# Shaping a minibinder for a bacterial phosphatase

The target is the bacterial D,D-heptose 1,7-bisphosphate phosphatase: MSRRAVFLDRDGTLVHPRRYPSSADDLRLYEGIGPELCAVQQRGFLLVVITNQAGIARGLFTEEDLEAMNDHLRAELARLSVRLDGIYHCPHHVDGVIPALSISCDCRKPAPGMLLCAASDLDIDLTESWFVGDILDDIEAGRRAGCRTVLVDLGTEPPPTKPERMPHYVARDTVRALHVIQAIETREQVPDPDYRPSGWSGTRGEPVR

The starting design is a 67-residue minibinder: MSLETLLRWVDYPVVAPEDEAEDGRVIVFIQKIGEDRYRVQFVNEEGESEVEEMDEDELLELLKRAR

A model of the two together, with the target as the first chain:
């Protein structure tokens, strides 16, 4: 019996974005996400953080520093009655200064390696799962893993240039992104992102259902 | 949500603005469904879902007056 997850980026999605946050004081949750994360969790979704942490390869902070930041994040979410089921990070970057970490890898988003690892560890059905993130690398990682995707549009991303970078849904913030997930899960009427009406260019002309 | 944001998303994502239209309805979803055709889903003050189709000019006018 496979489980479902909502995968979440950390920076720009759960917490306000910062350039290379390196201490607990740099992590500030967006207002209003607690009740929505709770609601999603109460529907039986696992909550799993998927984060690129190239600052480690760049020598800006250590794995120990990141673990302390993760402990703080868990404590902040616990005060909102939210429990993370996993936190996965990629410490790599080809332009880093730590030789063992300055490599090309399969885990750094937009590659889906962290999602695949989480799915194996936690018995997650990726096709029944979601990825919420604020950059197109998140969207690509999610799509390549087989998830549905919601982009949190902070105004930073150029138009997508290929299908695997096109989000299924776009919301202006994480609260609204979590509303999209909840709407679909309550079977509210929600537009199918793949819907093409009869007669639309290149279609067969026959609607599905 | 601004027109610039909507136009940034070039092919068929479902946009979920949750802006309030001038008539009091909440604009919940916008999806391009054709060359110059959009499906707009609203929720009225009673919580009921309403769907309208419109062209780009109508959509721009809707968004210009929304907040």

The site spans target loops around Asp153 and Pro191, a strand carrying Tyr169 and Val170, and a helix bearing Arg176 and His179. The binder meets it with its first helix, the following loop and several strands. Binder residues are numbered up to 67, and every higher number belongs to the target. All structures and binding effects here are computed, not measured, and may be mistaken.

## 1. Positions 8 and 29

In the binder's first helix, Arg8 forms a salt bridge with the target's Asp153, while Phe29, on strand 2, rests against Val190 and Pro191. What follows from p.Arg8Gln and p.Phe29Met?

Predicted affinity decreases sharply, and no reliable pose emerges. Losing the charge, the aromatic ring or both could be responsible.

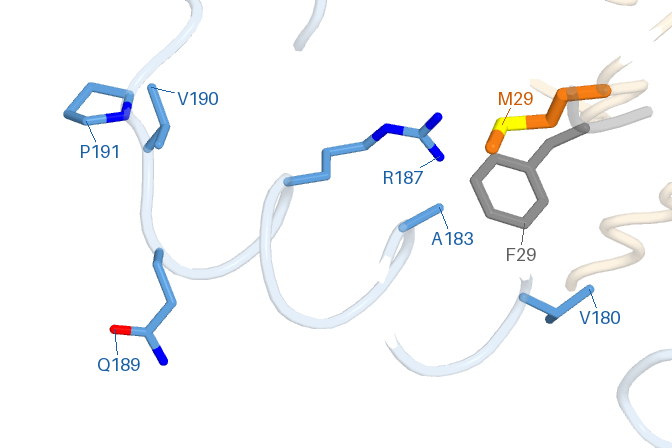
The site of p.Phe29Met near the target's Val180, Val190 and Pro191, with the old side chain gray, the new one orange and target residues blue. Here and below, any dashes link polar atoms that lie close in one sampled model; the text goes by what most predictions agree on, which may be fewer bonds.

## 2. Positions 31 and 35

Gln31, on strand 2, hydrogen-bonds to the backbone of the target's Asp192, and the loop residue Glu35 grazes Trp200. How does the starting design take p.Gln31Met and p.Glu35Arg?

It becomes far less likely to bind, by the model, which cannot place it with confidence. Methionine lacks glutamine's amide, so the lost hydrogen bond is a plausible cause.

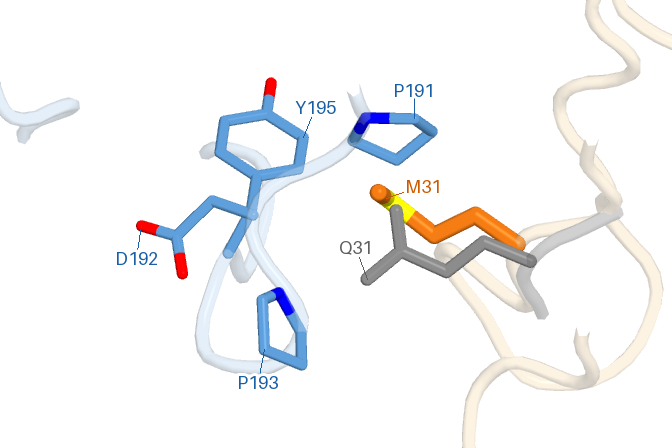
The substitution p.Gln31Met, overlaid on the earlier pose beside the target's Asp192 and Pro193.

## 3. Positions 5 and 28

The helix residue Thr5 only brushes the target's Asp153, and Val28, on strand 2, has no lasting contact. What do p.Thr5His and p.Val28Gln do?

Predicted affinity increases greatly, and this design becomes the running best. His5 lies against Asp153 and hydrogen-bonds to it, Gln28 does likewise with Arg187, and the binder's Val51 now meets Gln189. Longer polar side chains seem to reach partners that the short ones missed, though their shares of the gain are unknown.

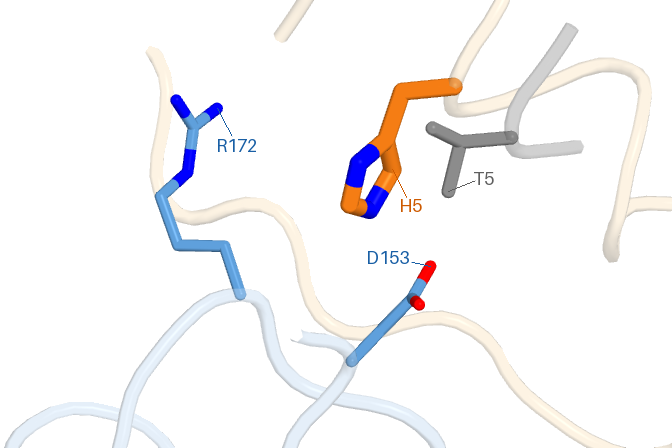
The substitution p.Thr5His beside the target's Asp153 and Arg172.

## 4. Positions 5 and 17

His5 now bonds to the target's Asp153, and the backbone of the loop residue Pro17 bonds to Arg172. Where do p.His5Tyr and p.Pro17His lead?

The variant is much less likely to bind, by the model. Tyr5 still touches Asp153, but both hydrogen bonds disappear, and Phe29 leaves Tyr169 and Val180. Tyrosine may hold its polar group too far out to replace histidine.

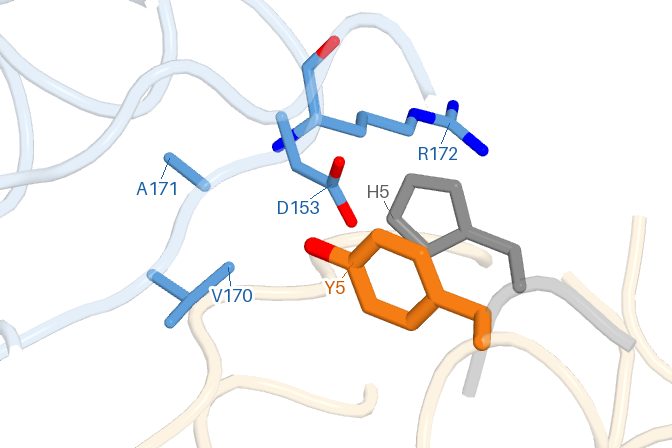
The substitution p.His5Tyr near the target's Asp153, Val170 and Arg172.

## 5. Positions 8 and 17

In the running best, Arg8 pairs with the target's Asp153 and bonds to the Glu157 backbone, while Pro17 bonds to Arg172. What comes of p.Arg8Ser and p.Pro17Gln?

There is a large decrease in predicted affinity. Ser8 barely reaches Pro159, and Gln17 only skims Arg172 and Arg176. Trp9 loses its bond to Asp153, and Phe29 again leaves Tyr169 and Val180. Giving up contacts with little in return probably loosens the wider interface.

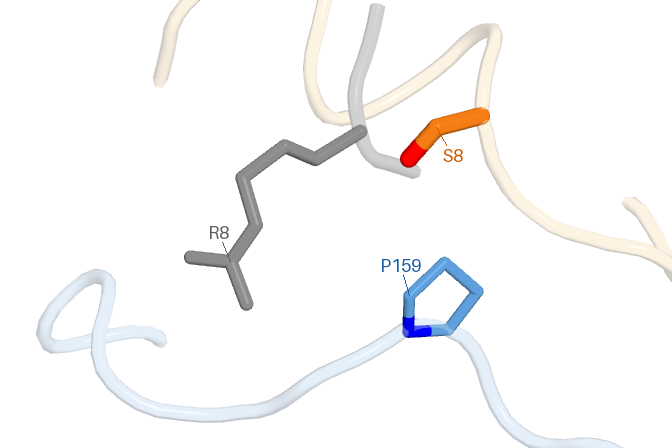
The substitution p.Arg8Ser near the target's Pro159, with the old binder overlaid on the new pose.

## 6. Positions 29 and 33

Phe29 now nestles among the target's Tyr169, Val180, Ala183, Ile184 and Pro191, and Ile33, on the same strand, touches Tyr195. What happens with p.Phe29Met and p.Ile33Tyr?

Predicted affinity decreases steeply. The binder shifts, with Met29 touching Val180, Val190 and Pro191, and Tyr33 moving to Pro197. A flexible methionine may fill this hydrophobic pocket less well than a flat ring.

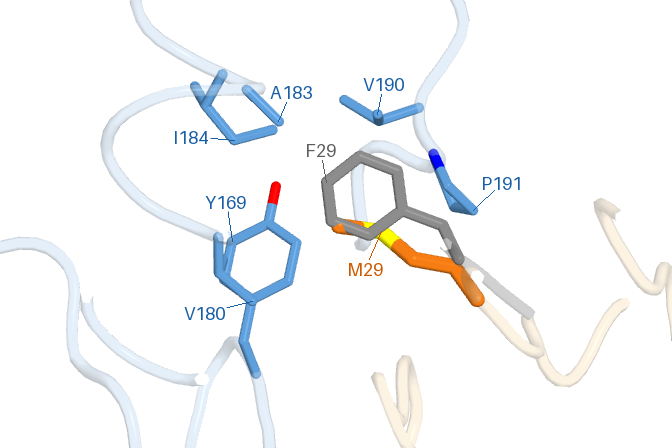
The substitution p.Phe29Met among the target's Tyr169, Val180, Ile184 and Pro191.

## 7. Positions 9, 14 and 19

The helix residue Trp9 covers the target's Leu151, Pro160, Pro167 and Val170 and bonds to Asp153. Val14, in the loop, pairs its backbone with His168 and Val170, and Asp19, on strand 1, forms a salt bridge with Arg172. How do the chemically similar replacements p.Trp9Tyr, p.Val14Ile and p.Asp19Glu fare?

By the model, the design is far less likely to bind, and its pose is uncertain. These positions may depend on exact size and shape, but the three effects cannot be separated.

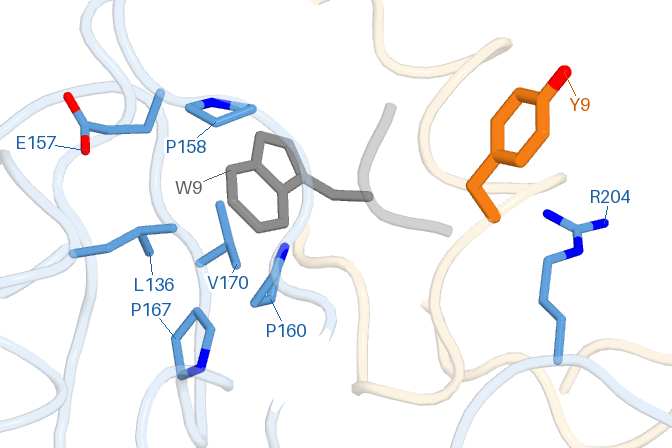
The substitution p.Trp9Tyr, overlaid on the earlier pose near the target's Pro160, Pro167 and Val170.

## 8. Positions 13, 35 and 41

The loop residue Pro13 sits against the target's Met166, Pro167 and His168. Glu35 grazes Trp200, and Gln41, on strand 3, bonds to the Gln189 backbone. What is the effect of p.Pro13Val, p.Glu35Ile and p.Gln41Ser?

No dependable pose is found, and predicted affinity decreases greatly. Branched valine might crowd the neighboring backbone pairing, and serine may be too short to reach Gln189.

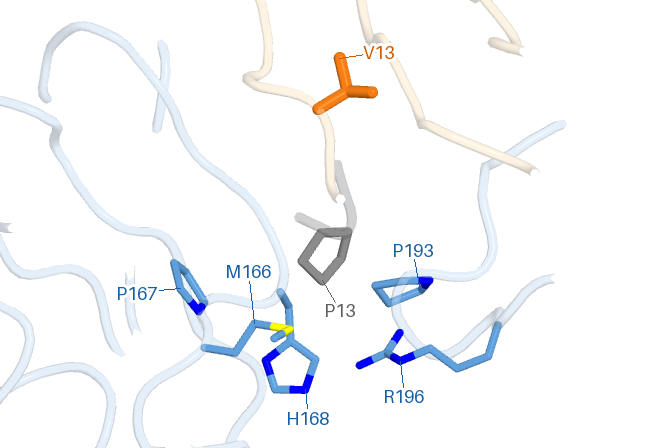
The substitution p.Pro13Val, overlaid on the earlier pose beside the target's Met166, Pro167 and His168.

## 9. Positions 8 and 47

Arg8 engages the target's Asp153 and Glu157, while the backbone of Gly47, on strand 4, bonds to Arg187. What do p.Arg8His and p.Gly47Asp bring?

The result is much less likely to bind, by the model. Asp47 keeps the backbone bond and adds a salt bridge to Arg187, but His8 hardly contacts Glu157 or Arg204. The new charge pair apparently cannot offset the lost contacts, or replacing glycine carries its own cost.

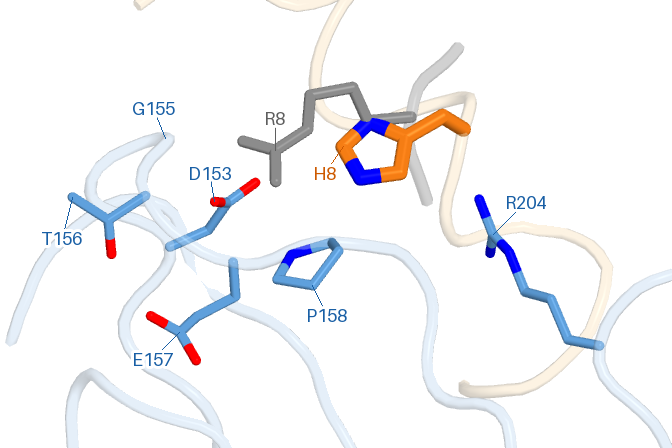
The substitution p.Arg8His near the target's Asp153, Glu157 and Arg204.

## 10. Positions 11 and 18

The helix residue Asp11 just brushes the target's Arg204. Glu18, on strand 1, forms a salt bridge with Arg176 and a hydrogen bond with His179. What follows from p.Asp11Asn and p.Glu18Met?

Predicted affinity decreases by a wide margin. Neither new residue holds a contact, the binder shifts, and Val14 loses its backbone pairing. Glu18's carboxylate probably helps keep the binder in register.

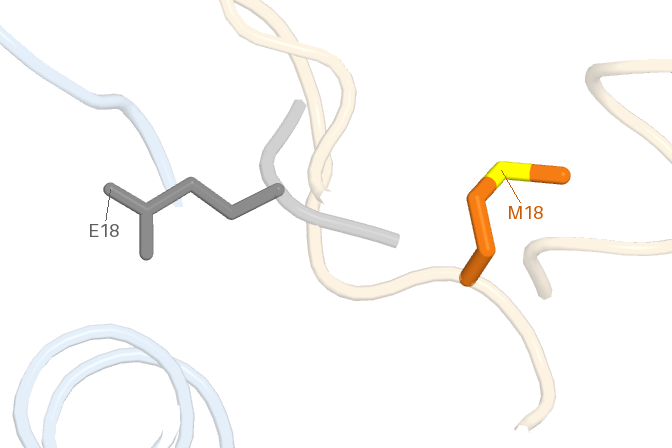
The substitution p.Glu18Met, with the old binder overlaid on the new pose and no target residue near enough to draw.

## 11. Positions 8, 13 and 55

Arg8 still engages the target's Asp153 and Glu157, Pro13 lies along Met166 to His168, and the loop residue Asp55 has no steady partner. How does the design respond to p.Arg8Phe, p.Pro13Ala and p.Asp55Ser?

It is far more likely to bind, by the model, and becomes the running best, retaining His5 and Gln28. Phe8 rests on Pro159, Ala13 touches Pro167, and Ser55 stays clear. The Arg8 salt bridge is thus dispensable here. Aromatic rings stack well on proline, which may supply what glutamine, serine and histidine did not, though no substitution can be credited alone.

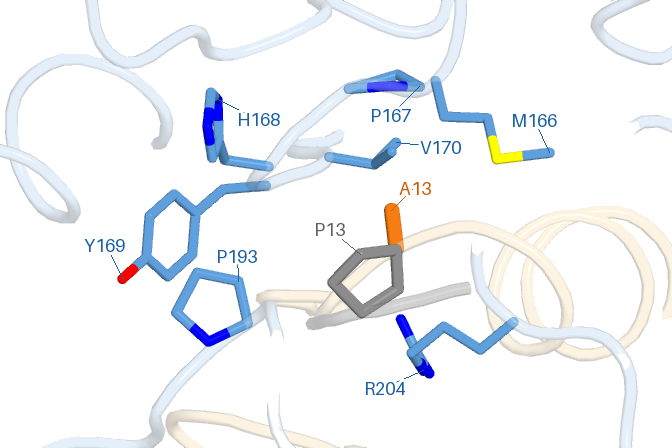
The substitution p.Pro13Ala beside the target's Met166, Pro167 and His168.

## 12. Positions 9 and 33

Trp9 spans the target's Leu151, Glu157, Pro160, Pro167 and Val170 and bonds to Asp153, while Ile33 touches Tyr195. What do p.Trp9Lys and p.Ile33Val do?

Predicted affinity decreases drastically, with no trustworthy pose. Lysine could pair with the nearby acids, but it would put a charge in a largely hydrophobic pocket that likely needs a broad ring.

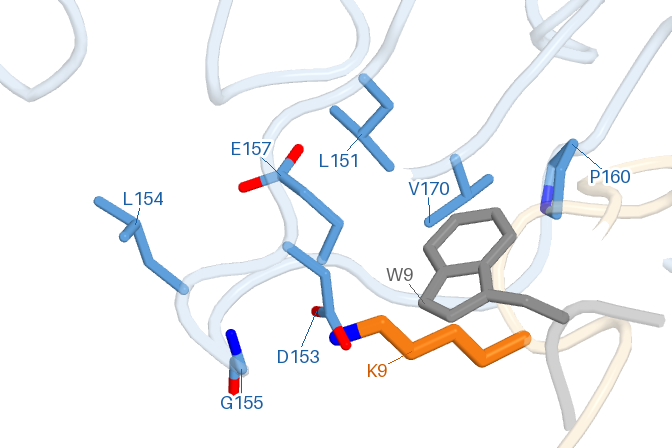
The substitution p.Trp9Lys, overlaid on the earlier pose near the target's Leu151, Asp153 and Val170.

## 13. Positions 13 and 29

Ala13 contacts the target's Pro167, and Phe29 fills the pocket between Tyr169 and Ile184. Where do p.Ala13Lys and p.Phe29Ile take the design?

It is far less likely to bind, by the model, and has no settled placement. Lysine may be too large for position 13, and isoleucine, although hydrophobic, lacks phenylalanine's reach and flat face.

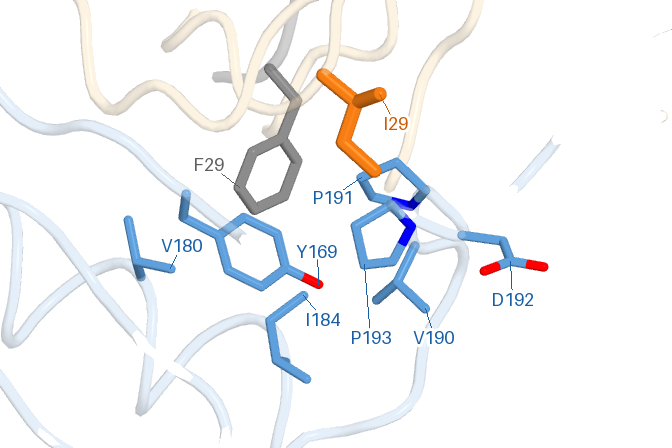
The substitution p.Phe29Ile, overlaid on the earlier pose among the target's Tyr169, Val180 and Ile184.

## 14. Positions 17 and 41

Pro17 now only skims the target's Arg172, and Gln41 bonds to the Gln189 backbone. What comes of p.Pro17Val and p.Gln41Glu?

Predicted affinity is essentially unchanged, and the running best stays. Val17 restores a backbone bond to Arg172 and Glu41 switches to a salt bridge with Arg187, while Val14 and Phe29 lose Pro191. The gains and losses appear to cancel.

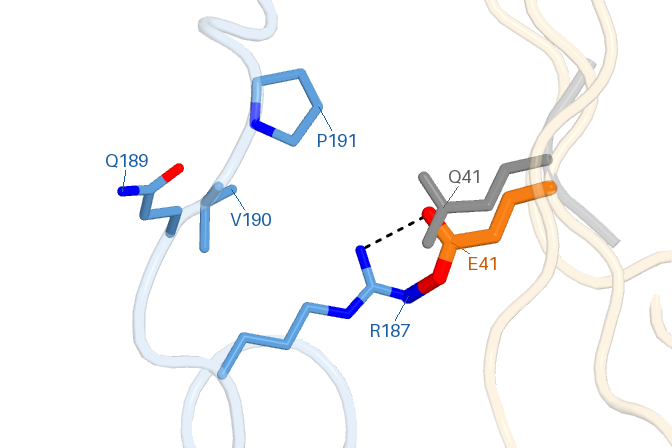
The substitution p.Gln41Glu near the target's Arg187 and Gln189.

## 15. Positions 5, 8 and 18

His5 bonds to the target's Asp153, Phe8 rests on Pro159, and Glu18 holds Arg176 and His179. How do p.His5Gly, p.Phe8Trp and p.Glu18Leu fare?

The design is less likely to bind, by the model. Trp8 spreads over Pro158, Pro159 and Pro207, and Asp11 gains a salt bridge with Arg204. However, Gly5 loses contact, and Leu18 touches its partners without bonding to them. The missing polar bonds may outweigh the extra packing, and glycine can also weaken a helix.

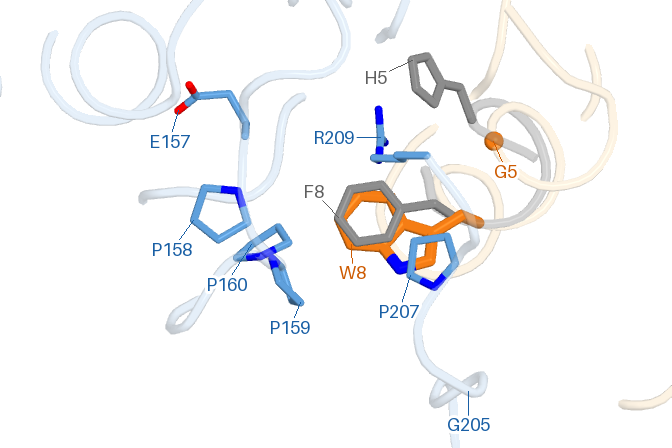
The substitutions p.Phe8Trp and p.His5Gly, with the target's Pro158, Pro159 and Pro207.

## 16. Positions 29 and 41

Phe29 occupies its pocket beside the target's Val180, and Gln41 bonds to the Gln189 backbone. What happens with p.Phe29Trp and p.Gln41Lys?

Predicted affinity decreases. Neither new side chain keeps a steady contact, and the binder's Lys32 leaves Trp200. Tryptophan may be too bulky for the pocket, and the target's Arg187 could repel lysine.

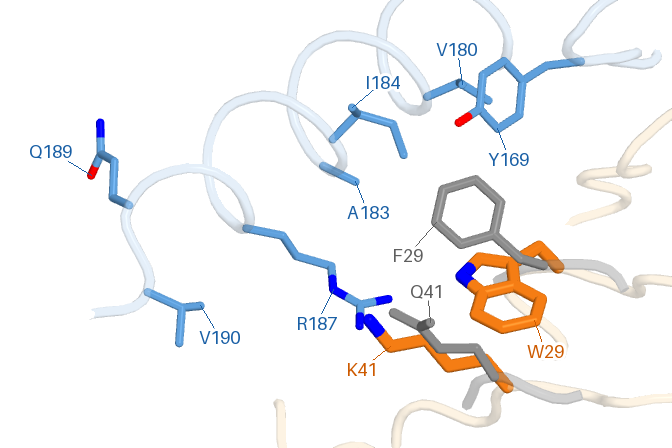
The substitutions p.Phe29Trp and p.Gln41Lys near the target's Val180, Arg187 and Gln189.

## 17. Positions 14 and 51

Besides pairing its backbone, Val14 touches the target's Tyr169, Pro191 and Pro193. Val51, on strand 4, meets Gln189. What is the effect of p.Val14Lys and p.Val51Pro?

By the model, this variant is less likely to bind. Lys14 keeps the backbone bonds and Tyr169 but loses both prolines, and Pro51 makes no steady contact. The binder shifts, breaking Gln31's bond to Asp192. Backbone pairing alone seems insufficient, and proline may also distort the strand.

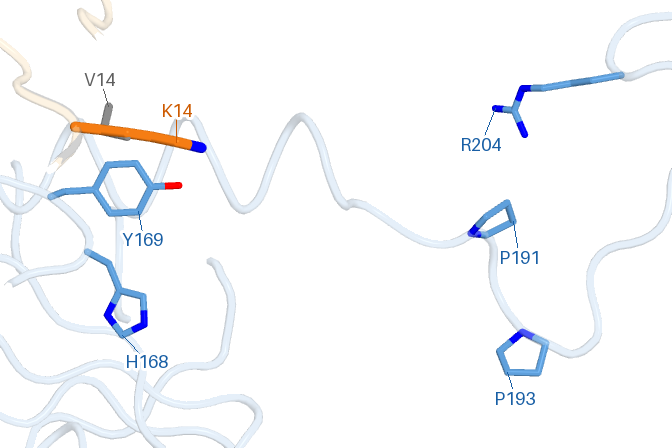
The substitution p.Val14Lys near the target's Tyr169, Pro191 and Pro193.

## 18. Positions 13 and 31

Ala13 touches the target's Pro167, and Gln31 bonds to the Asp192 backbone. What do p.Ala13Tyr and p.Gln31Lys bring?

Predicted affinity decreases heavily, and the binder cannot be placed reliably. Tyrosine may overcrowd position 13, while lysine may be a poor stand-in for glutamine's amide.

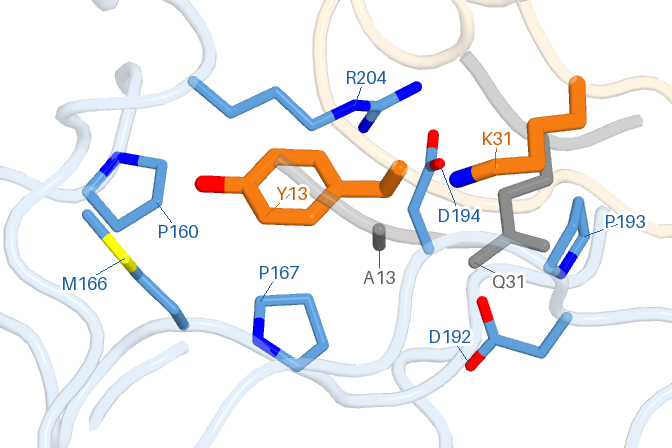
The substitutions p.Ala13Tyr and p.Gln31Lys, overlaid on the earlier pose near the target's Pro167 and Asp192.

## What this target wants from a binder

The best design overall comes from step 11: MSLEHLLFWVDYAVVAPEDEAEDGRVIQFIQKIGEDRYRVQFVNEEGESEVEEMSEDELLELLKRAR

It carries p.Thr5His, p.Arg8Phe, p.Pro13Ala, p.Val28Gln and p.Asp55Ser. Its modelled interface is confident, and it is far more likely to bind than the starting design, by the model.

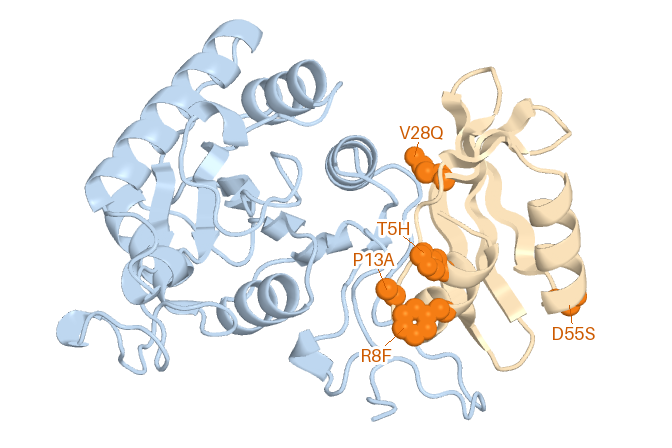
The whole final complex, with the target pale blue, the binder pale orange and side chains that differ from the start as orange spheres.

The predictions favor two well-fitted aromatic anchors on the binder: Trp9 against the target's Leu151, Pro160, Pro167 and Val170, and Phe29 among Tyr169, Val180, Ala183, Ile184 and Pro191. Between them, the backbones of Val14 and Ala16 pair with the target at His168 and Val170. They also favor a compact hydrophobic side chain at 14, a small one at 13, and phenylalanine at 8 against Pro159.

Around this core, the favored polar pairs are His5 with Asp153, Glu18 with Arg176 and His179, Asp19 with Arg172, and Gln31 with the Asp192 backbone. Positions 17 and 41 tolerate valine and glutamate together. Gln28 and Ser55 have no steady contact in the final model, so their value is uncertain.

The predictions argue against resizing either anchor, crowding position 13, putting lysine on hydrophobic patches, or removing the acid at 18. Because every step combines substitutions, these preferences remain inferences.